Design review of an antibody Fv against Q9V1V9

The target was the protein with UniProt accession Q9V1V9: MSFVVIITGIPGVGKSTITRLALQRTKAKFKLINFGDLMFEEAVKAGLVNHRDEMRKLPLEIQRDLQMKVAKKISEMARQQPILLDTHATIKTPHGYLLGLPYEVIKTLNPNFIVIIEATPSEILGRRLRDLKRDRDVETEEQIQRHQDLNRAAAIAYAMHSNALIKIIENHEDKGLEEAVNELVEILDLAVKEYA

The starting Fv, numbered sequentially along each chain (H: for heavy, L: for light, target residues unprefixed), was: VH: QVQLVQSGAEVKKPGASVKVSCETSGYTFTSYAISWVRQAPGHGLEWMGWISAYNGNTNYAQKLQGRVTMTTDTSTSTAYMELRSLRSDDTAVYYCARDRFYYYGMDVWGQGTLVTVSS VL: DIQMTQSPSSVSASVGDRVTITCRASQGISSWLAWFQHKPGKAPKLLIYAASSLQSGVPSRFSGSGSGTDFTLTISSLQPEDFATYYCQQADSFPYTFGQGTRLEIK

A model of the two together, with the target as the first chain:
Amino acid sequence: MSFVVIITGIPGVGKSTITRLALQRTKAKFKLINFGDLMFEEAVKAGLVNHRDEMRKLPLEIQRDLQMKVAKKISEMARQQPILLDTHATIKTPHGYLLGLPYEVIKTLNPNFIVIIEATPSEILGRRLRDLKRDRDVETEEQIQRHQDLNRAAAIAYAMHSNALIKIIENHEDKGLEEAVNELVEILDLAVKEYA
Amino acid sequence: QVQLVQSGAEVKKPGASVKVSCETSGYTFTSYAISWVRQAPGHGLEWMGWISAYNGNTNYAQKLQGRVTMTTDTSTSTAYMELRSLRSDDTAVYYCARDRFYYYGMDVWGQGTLVTVSS
Amino acid sequence: DIQMTQSPSSVSASVGDRVTITCRASQGISSWLAWFQHKPGKAPKLLIYAASSLQSGVPSRFSGSGSGTDFTLTISSLQPEDFATYYCQQADSFPYTFGQGTRLEIK
Repeated sequence: MSFVVIITGIPGVGKSTITRLALQRTKAKFKLINFGDLMFEEAVKAGLVNHRDEMRKLPLEIQRDLQMKVAKKISEMARQQPILLDTHATIKTPHGYLLGLPYEVIKTLNPNFIVIIEATPSEILGRRLRDLKRDRDVETEEQIQRHQDLNRAAAIAYAMHSNALIKIIENHEDKGLEEAVNELVEILDLAVKEYA
Repeated sequence: QVQLVQSGAEVKKPGASVKVSCETSGYTFTSYAISWVRQAPGHGLEWMGWISAYNGNTNYAQKLQGRVTMTTDTSTSTAYMELRSLRSDDTAVYYCARDRFYYYGMDVWGQGTLVTVSS
Repeated sequence: DIQMTQSPSSVSASVGDRVTITCRASQGISSWLAWFQHKPGKAPKLLIYAASSLQSGVPSRFSGSGSGTDFTLTISSLQPEDFATYYCQQADSFPYTFGQGTRLEIK
């Protein structure tokens, strides 16, 4: 028996804060796993990379092999406790976007839920501007919306290869954080019934 | 379609060196590793070491440390294994195998190269 | 180094028999175990990877199971071409290691 929740969202939606607070409040003992971190650990063990910035330069075939190894490790862990899996919906390559969870990977993970954290483009832009003292131009609200649309489309594709339920959680300014956390906690608490 | 072709049999004296080549075709050489495995007469398979064709990283079996060097030439899609200070117990058939970085194992093997070390 | 111990050392069997070969690792290797078939004068052939995944082109009468330290290769109905030596090999950590082999002979 296993319970796997995938959580995704573009930068600026507040995913890490929501995740941390939800894990503190849920009745279930989830293990938080970042898919990219585990991929990096496996790549280092395999002698493929020495530094994280080398990961995006790996040939696609190697990246897919690492994804499969990581997916199998997560599936094995999920037999022991529920998993909250933090991952990117897409991976940018020189020739376009690769879905972050190909069919064989999502089939192996067999998630119960895919949770998408979203916010309005203006809220995301505002958070990005407050968090960075940089000299680069930022994405426009239209570009941010397109990015969220792509992220949601990727989540739908993942759900088509599993029986996962899709849940969109809005993290709005002001009091919306507590509501978003409570919505995530309700999903995580379902895991209590799945583990004796 | 994927093919690994090894160099021919060799006869060597104790103390000499041998260098076995493994020419690959039918796949992207730099996306995989090459493992080297040997079998002495009457014995089982022994993993000798591994080289990544992607970045040149190596890992050698502990008992062969200091005597073995594995290299690649990406321009010819060829891997090499050199074993130095040969002894009679190095007499074996030496195999190269394409290695998908331990995840899918050693899926395609060369035909083998007999190395005979006799005094 | 992770030691791999196969059992039995040899098996004498007839065509049509069910054959089971076991492999034990000296420490946990998760599911990172492969099975190989080796006939004299030929290169070894990959049968099973990741403990239970059947390699492309390998007949479905071959199956693998296990995780952690204890693993099994099963041939459900032995065929004449299956008489060979079988090796397990761990791929969890360097250095990779093989079991000592199990010779499957015709009765």

All structures and binding effects were computed, and none was measured.

In design 1, H:Ser31→Met + H:Asn57→Asp was predicted to be a wash. Neither the starting Fv nor this variant, altered in CDR-H1 and CDR-H2, could be placed reliably on the target, so there were no contacts to compare. The starting Fv remained the current lead.

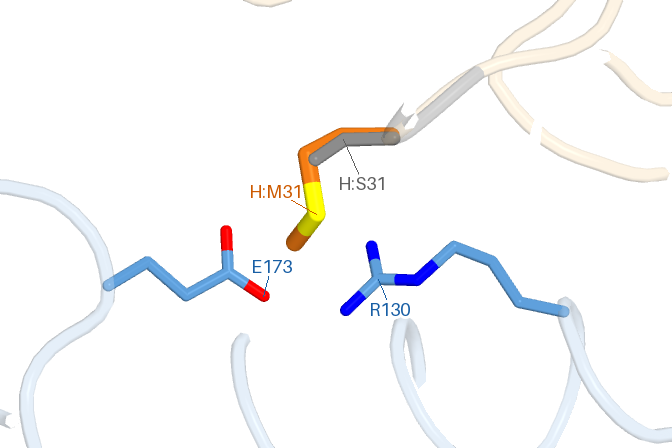
H:Ser31→Met is shown near Arg130 and Glu173, with the old binder overlaid on the new pose, the old side chain gray, the new one orange and target residues blue. Only one of the repeated predictions is pictured each time, with dashes for its possible hydrogen bonds; the discussion ignores those that don't recur across predictions.

For design 2, the computed verdict on H:Ser31→Asn + H:Ala33→Gly was equally poor binding. Adding an amide and removing a methyl group in CDR-H1 left the pose uncertain, and neither mutation was kept.

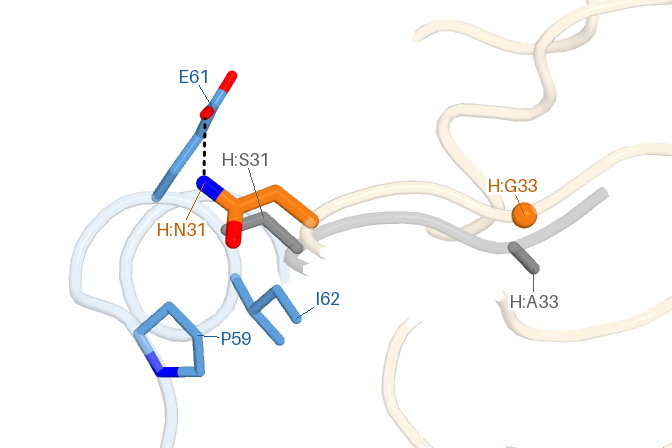
H:Ser31→Asn + H:Ala33→Gly is shown with Pro59, Glu61 and Ile62.

In design 3, H:Ala33→Tyr made the Fv bind no differently in the prediction. A large aromatic side chain at this CDR-H1 position did not settle the pose either, and it was dropped.

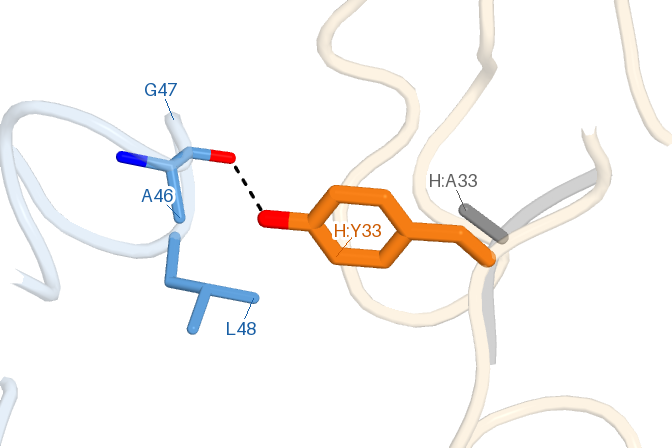
H:Ala33→Tyr is shown with Ala46, Gly47 and Leu48.

Once H:Ala33→Gly + H:Arg100→Lys was introduced in design 4, the modelled interaction stayed just as poor. The CDR-H3 mutation exchanged one positive side chain for another, no dependable binding mode emerged, and the current lead stood.

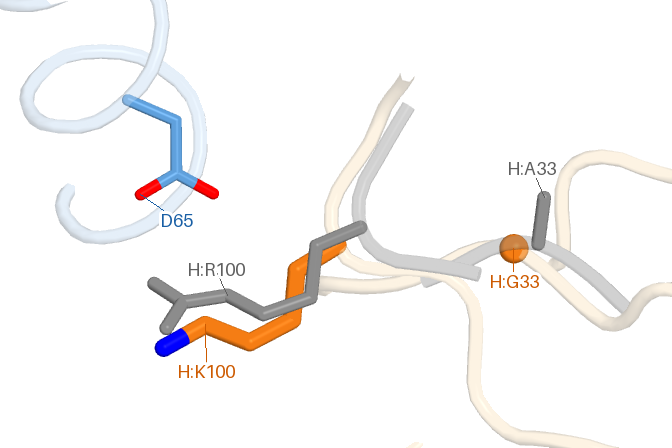
H:Ala33→Gly + H:Arg100→Lys is shown with Asp65.

In design 5, H:Ala33→Gly + L:Tyr96→Trp was a predicted improvement and became the current lead. The Fv now had a credible pose, yet neither new residue made lasting contact with the target, so direct contacts did not explain the gain. Because H:Gly33 had not helped with other partners, the larger ring in CDR-L3 may have mattered, perhaps by supporting neighboring loops, though it was never tested alone.

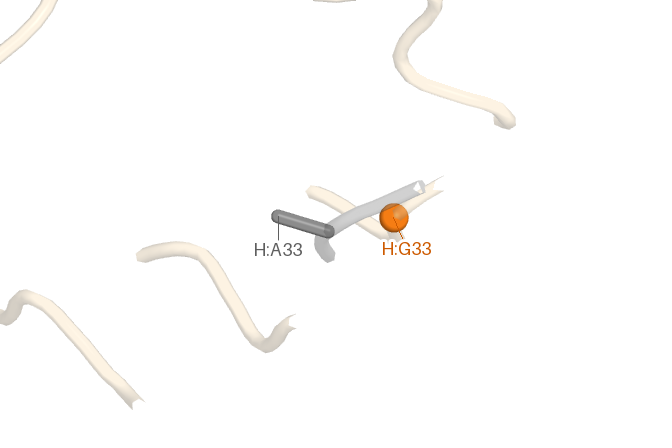
H:Ala33→Gly is shown, with no target residue near enough to draw.

For design 6, the verdict on L:Phe94→Trp + L:Trp96→Tyr was reduced predicted binding. In the current lead, L:Phe94 had only grazed Ala46 and L:Trp96 had no regular target partner, but changing both made the whole pose unreliable again. Added bulk at L:94, the reversion at L:96 or both could have been responsible, and the pair was discarded.

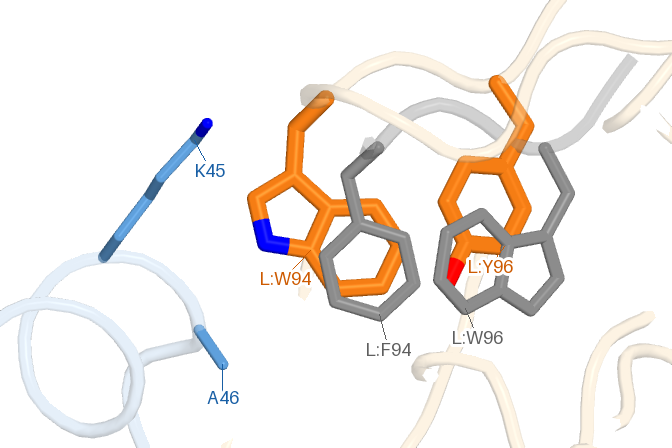
L:Phe94→Trp + L:Trp96→Tyr is shown with Lys45 and Ala46.

In design 7, H:Gly33→Leu + H:Phe101→Leu + H:Tyr102→Phe made the Fv bind far better in the prediction. H:Leu33 reached Leu48, where glycine had offered no side chain. In CDR-H3, H:Phe101 had rested against Ala46, Leu48 and Asp65, whereas the smaller leucine met Ile62 and Asp65. H:Phe102 kept the backbone hydrogen bond to Asp65 and the packing against Asp65 and Lys69, but gave up Leu66.

Elsewhere, H:Trp50 gained contact with Gly47, while H:Tyr54, H:Asn55 and H:Asn57 lost hydrogen bonds to the target backbone. A better nonpolar fit around Leu48 and Ile62 plausibly outweighed those losses, although no single mutation could be credited. This design became the current lead.

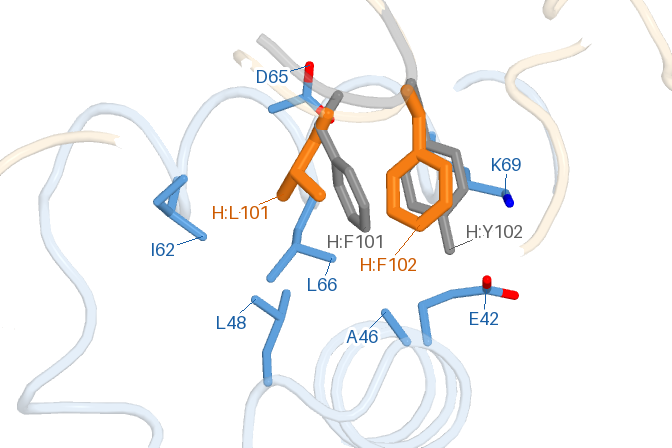
H:Phe101→Leu + H:Tyr102→Phe is shown with Glu42, Ala46, Leu48, Ile62, Asp65, Leu66 and Lys69.

Once H:Ser52→Thr + H:Phe102→Tyr + L:Ser31→Asp was introduced in design 8, the modelled interaction weakened slightly. L:Asp31 turned a glancing contact with Lys72 into packing and a salt bridge, and H:Thr52 brushed Leu48 where serine had no steady partner. H:Tyr102 kept its backbone hydrogen bond but traded packing against Asp65 for Leu66. Meanwhile, H:Leu33 shifted from Leu48 to Ile62, H:Tyr54 shifted from Leu58 to Lys57, and H:Trp50 picked up Ala46. The rearranged packing may have cost more than the salt bridge returned, and the current lead was retained.

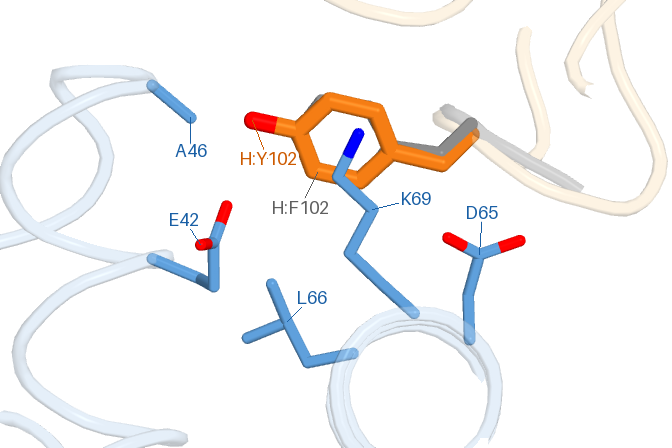
H:Phe102→Tyr is shown with Glu42, Ala46, Asp65, Leu66 and Lys69.

In design 9, H:Leu33→Ile + H:Phe102→Tyr + L:Trp96→Tyr was predicted to be a large setback and was not kept. Isoleucine, which branches nearer the backbone, met Ile62 instead of Leu48, and H:Trp50 lost Gly47. H:Tyr102 lay against Ala46, Leu66 and Lys69, while H:Tyr103 gained Lys72 and H:Tyr104 gained Met68. These shifts hardly explained so large a drop. Neither residue at L:96 engaged the target consistently, but another setback on removing the tryptophan suggested an indirect role, without isolating it.

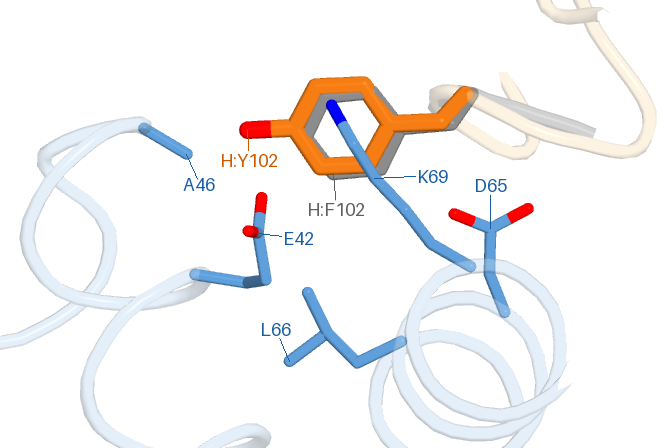
H:Phe102→Tyr is shown among Glu42, Ala46, Asp65, Leu66 and Lys69.

For design 10, the computed verdict on H:Tyr54→Phe + H:Phe102→Tyr + L:Ala50→Asp was slightly improved binding. In CDR-L2, where alanine had made no sustained contact, L:Asp50 formed a salt bridge with Lys72. H:Phe54 retained Leu58 and Pro59 and added Ile62, a nonpolar patch that probably suited a ring without a hydroxyl. H:Tyr102 again exchanged Asp65 packing for Leu66, keeping its backbone hydrogen bond. H:Asn55 and H:Asn57 recovered their bonds to the Leu48 and Gly47 backbone, respectively, and H:Leu101 gained Leu66. The benefit could not be divided among the mutations, and all passed into the current lead.

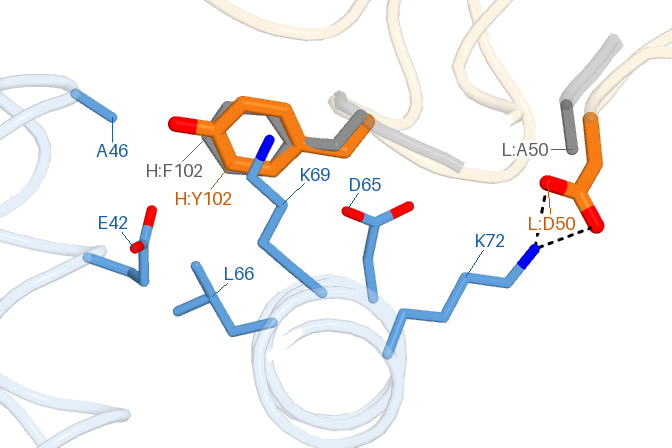
H:Phe102→Tyr + L:Ala50→Asp is shown with Glu42, Ala46, Asp65, Leu66, Lys69 and Lys72.

In design 11, H:Asn59→Met was expected to be roughly a wash. The CDR-H2 asparagine had hydrogen-bonded to the Ala46 backbone, and methionine leaned against that same residue instead. Nonpolar contact apparently compensated for the lost bond, but the mutation was not adopted.

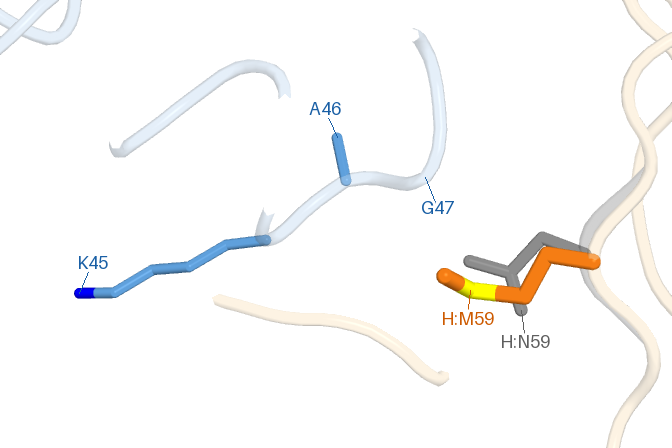
H:Asn59→Met is shown with Lys45, Ala46 and Gly47.

For design 12, the verdict on H:Ser31→Thr was essentially unchanged predicted binding. Serine had skimmed Pro59, Glu61 and Ile62, whereas threonine, with its extra methyl group, settled against Glu61. H:Tyr104 lost its backbone hydrogen bond to Asp65, possibly offsetting that gain, and the current lead stood.

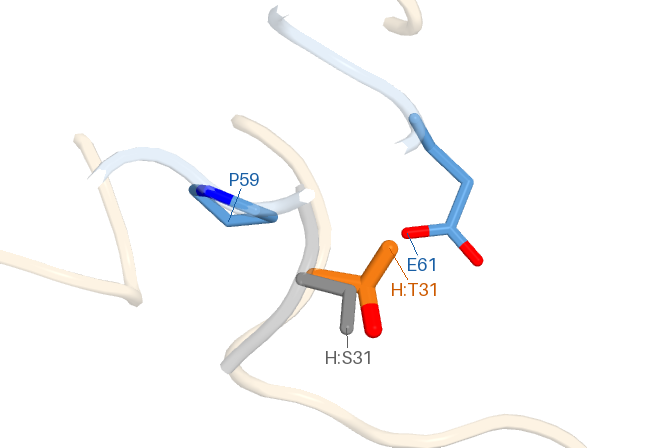
H:Ser31→Thr is shown with Pro59 and Glu61.

In design 13, H:Ser52→Thr + H:Asn57→Arg left the Fv binding about the same in the prediction. H:Asn57 had bonded to the backbone of Gly47 and Leu48. The longer arginine kept the Leu48 bond, lay along Leu48 and Val49, and formed a salt bridge with Glu54. H:Thr52 again brushed Leu48, and H:Leu33 gained Ile62. However, H:Trp50 lost Gly47, and H:Asn55 and H:Asn59 lost their bonds to the target backbone. Gains and losses seemed to cancel, and neither mutation was kept.

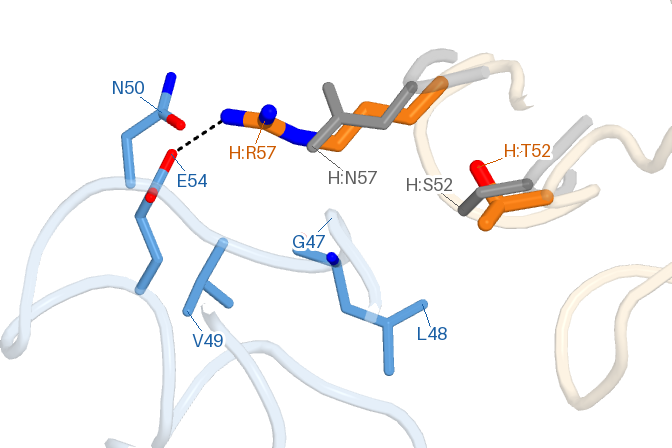
H:Ser52→Thr + H:Asn57→Arg is shown with Gly47, Leu48, Val49, Asn50 and Glu54.

Once H:Asn57→Arg was introduced alone in design 14, the modelled interaction persisted almost unaltered. Arginine again lay along Leu48 and Val49, but this time bonded to the Gly47 backbone and to Asn50, while H:Tyr104 lost its bond to Asp65. The position appeared to tolerate either polar side chain without rewarding extra reach, and the current lead kept asparagine.

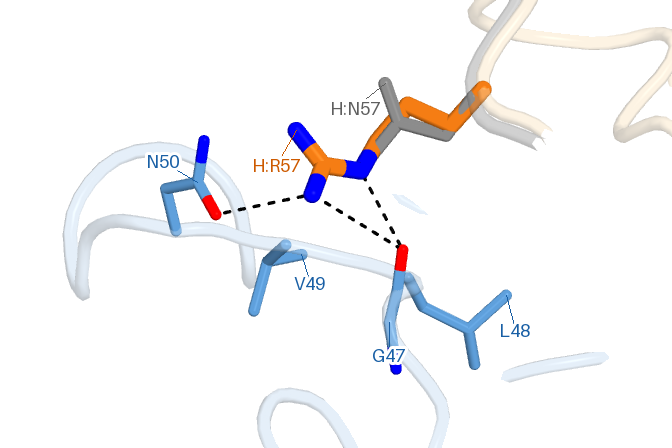
H:Asn57→Arg is shown with Gly47, Leu48, Val49 and Asn50.

In design 15, H:Ser31→Thr + H:Asn55→Ser + H:Met106→Leu was computed to be close to a wash and was not carried forward. H:Thr31 again met Glu61, the shorter H:Ser55 lost the bond to the Leu48 backbone, and neither residue at H:106 held contact with the target. H:Tyr103 also lost Met68, and H:Tyr104 its bond to Asp65. These contacts were therefore probably either modest contributors or compensated elsewhere.

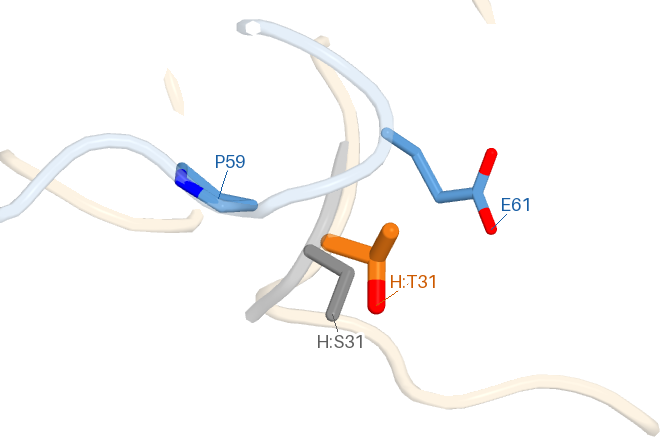
H:Ser31→Thr is shown beside Pro59 and Glu61.

The best overall was design 10, with a confidently modelled interface and far better predicted binding than the starting Fv. It carried H:Ala33→Leu + H:Tyr54→Phe + H:Phe101→Leu + L:Ala50→Asp + L:Tyr96→Trp, giving: VH: QVQLVQSGAEVKKPGASVKVSCETSGYTFTSYLISWVRQAPGHGLEWMGWISAFNGNTNYAQKLQGRVTMTTDTSTSTAYMELRSLRSDDTAVYYCARDRLYYYGMDVWGQGTLVTVSS VL: DIQMTQSPSSVSASVGDRVTITCRASQGISSWLAWFQHKPGKAPKLLIYDASSLQSGVPSRFSGSGSGTDFTLTISSLQPEDFATYYCQQADSFPWTFGQGTRLEIK

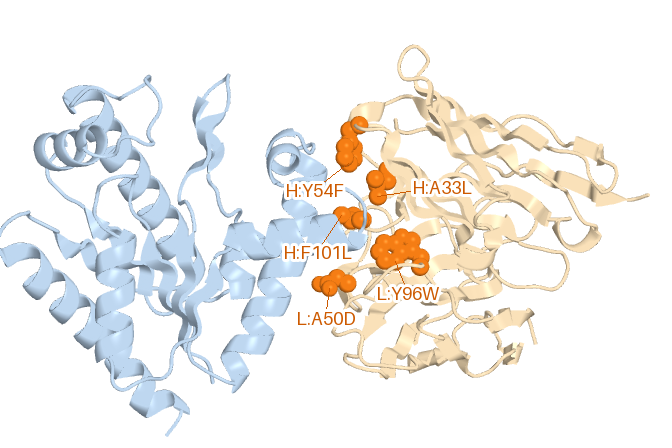
The whole final complex is shown with the target pale blue, the binder pale orange and side chains that differ from the start as orange spheres.

The predictions favored a binder that gripped both the helix from Glu61 to Glu76 and the stretch from Ala46 to Leu48. At the center, H:Leu101 supplied an aliphatic side chain against Leu48, Asp65 and Leu66, while the backbones of H:Tyr102, H:Tyr103 and H:Tyr104 bonded to Asp65. Aromatic rings covered the surroundings, with H:Trp50 on Gly47 and Leu48, H:Phe54 on Leu58, Pro59 and Ile62, H:Tyr32 on Glu61, L:Phe94 on Ala46, and L:Trp32 on Met68, Lys69 and Lys72. Acidic L:Asp50 and L:Asp92 paired with Lys72 and Lys69, respectively, and small polar L:Ser30 and L:Ser31 with Glu76 and Lys72. Asparagines at H:55, H:57 and H:59 bonded to the target backbone but were replaceable.

Although the evidence came from combined mutations, the predictions favored keeping leucine at H:33 and H:101 and tryptophan at L:96, with either phenylalanine or tyrosine at H:102. They argued against combinations that returned L:96 to tyrosine or drew H:33 away from Leu48, and gave no net reward for salt bridges that came at the expense of existing packing or hydrogen bonds.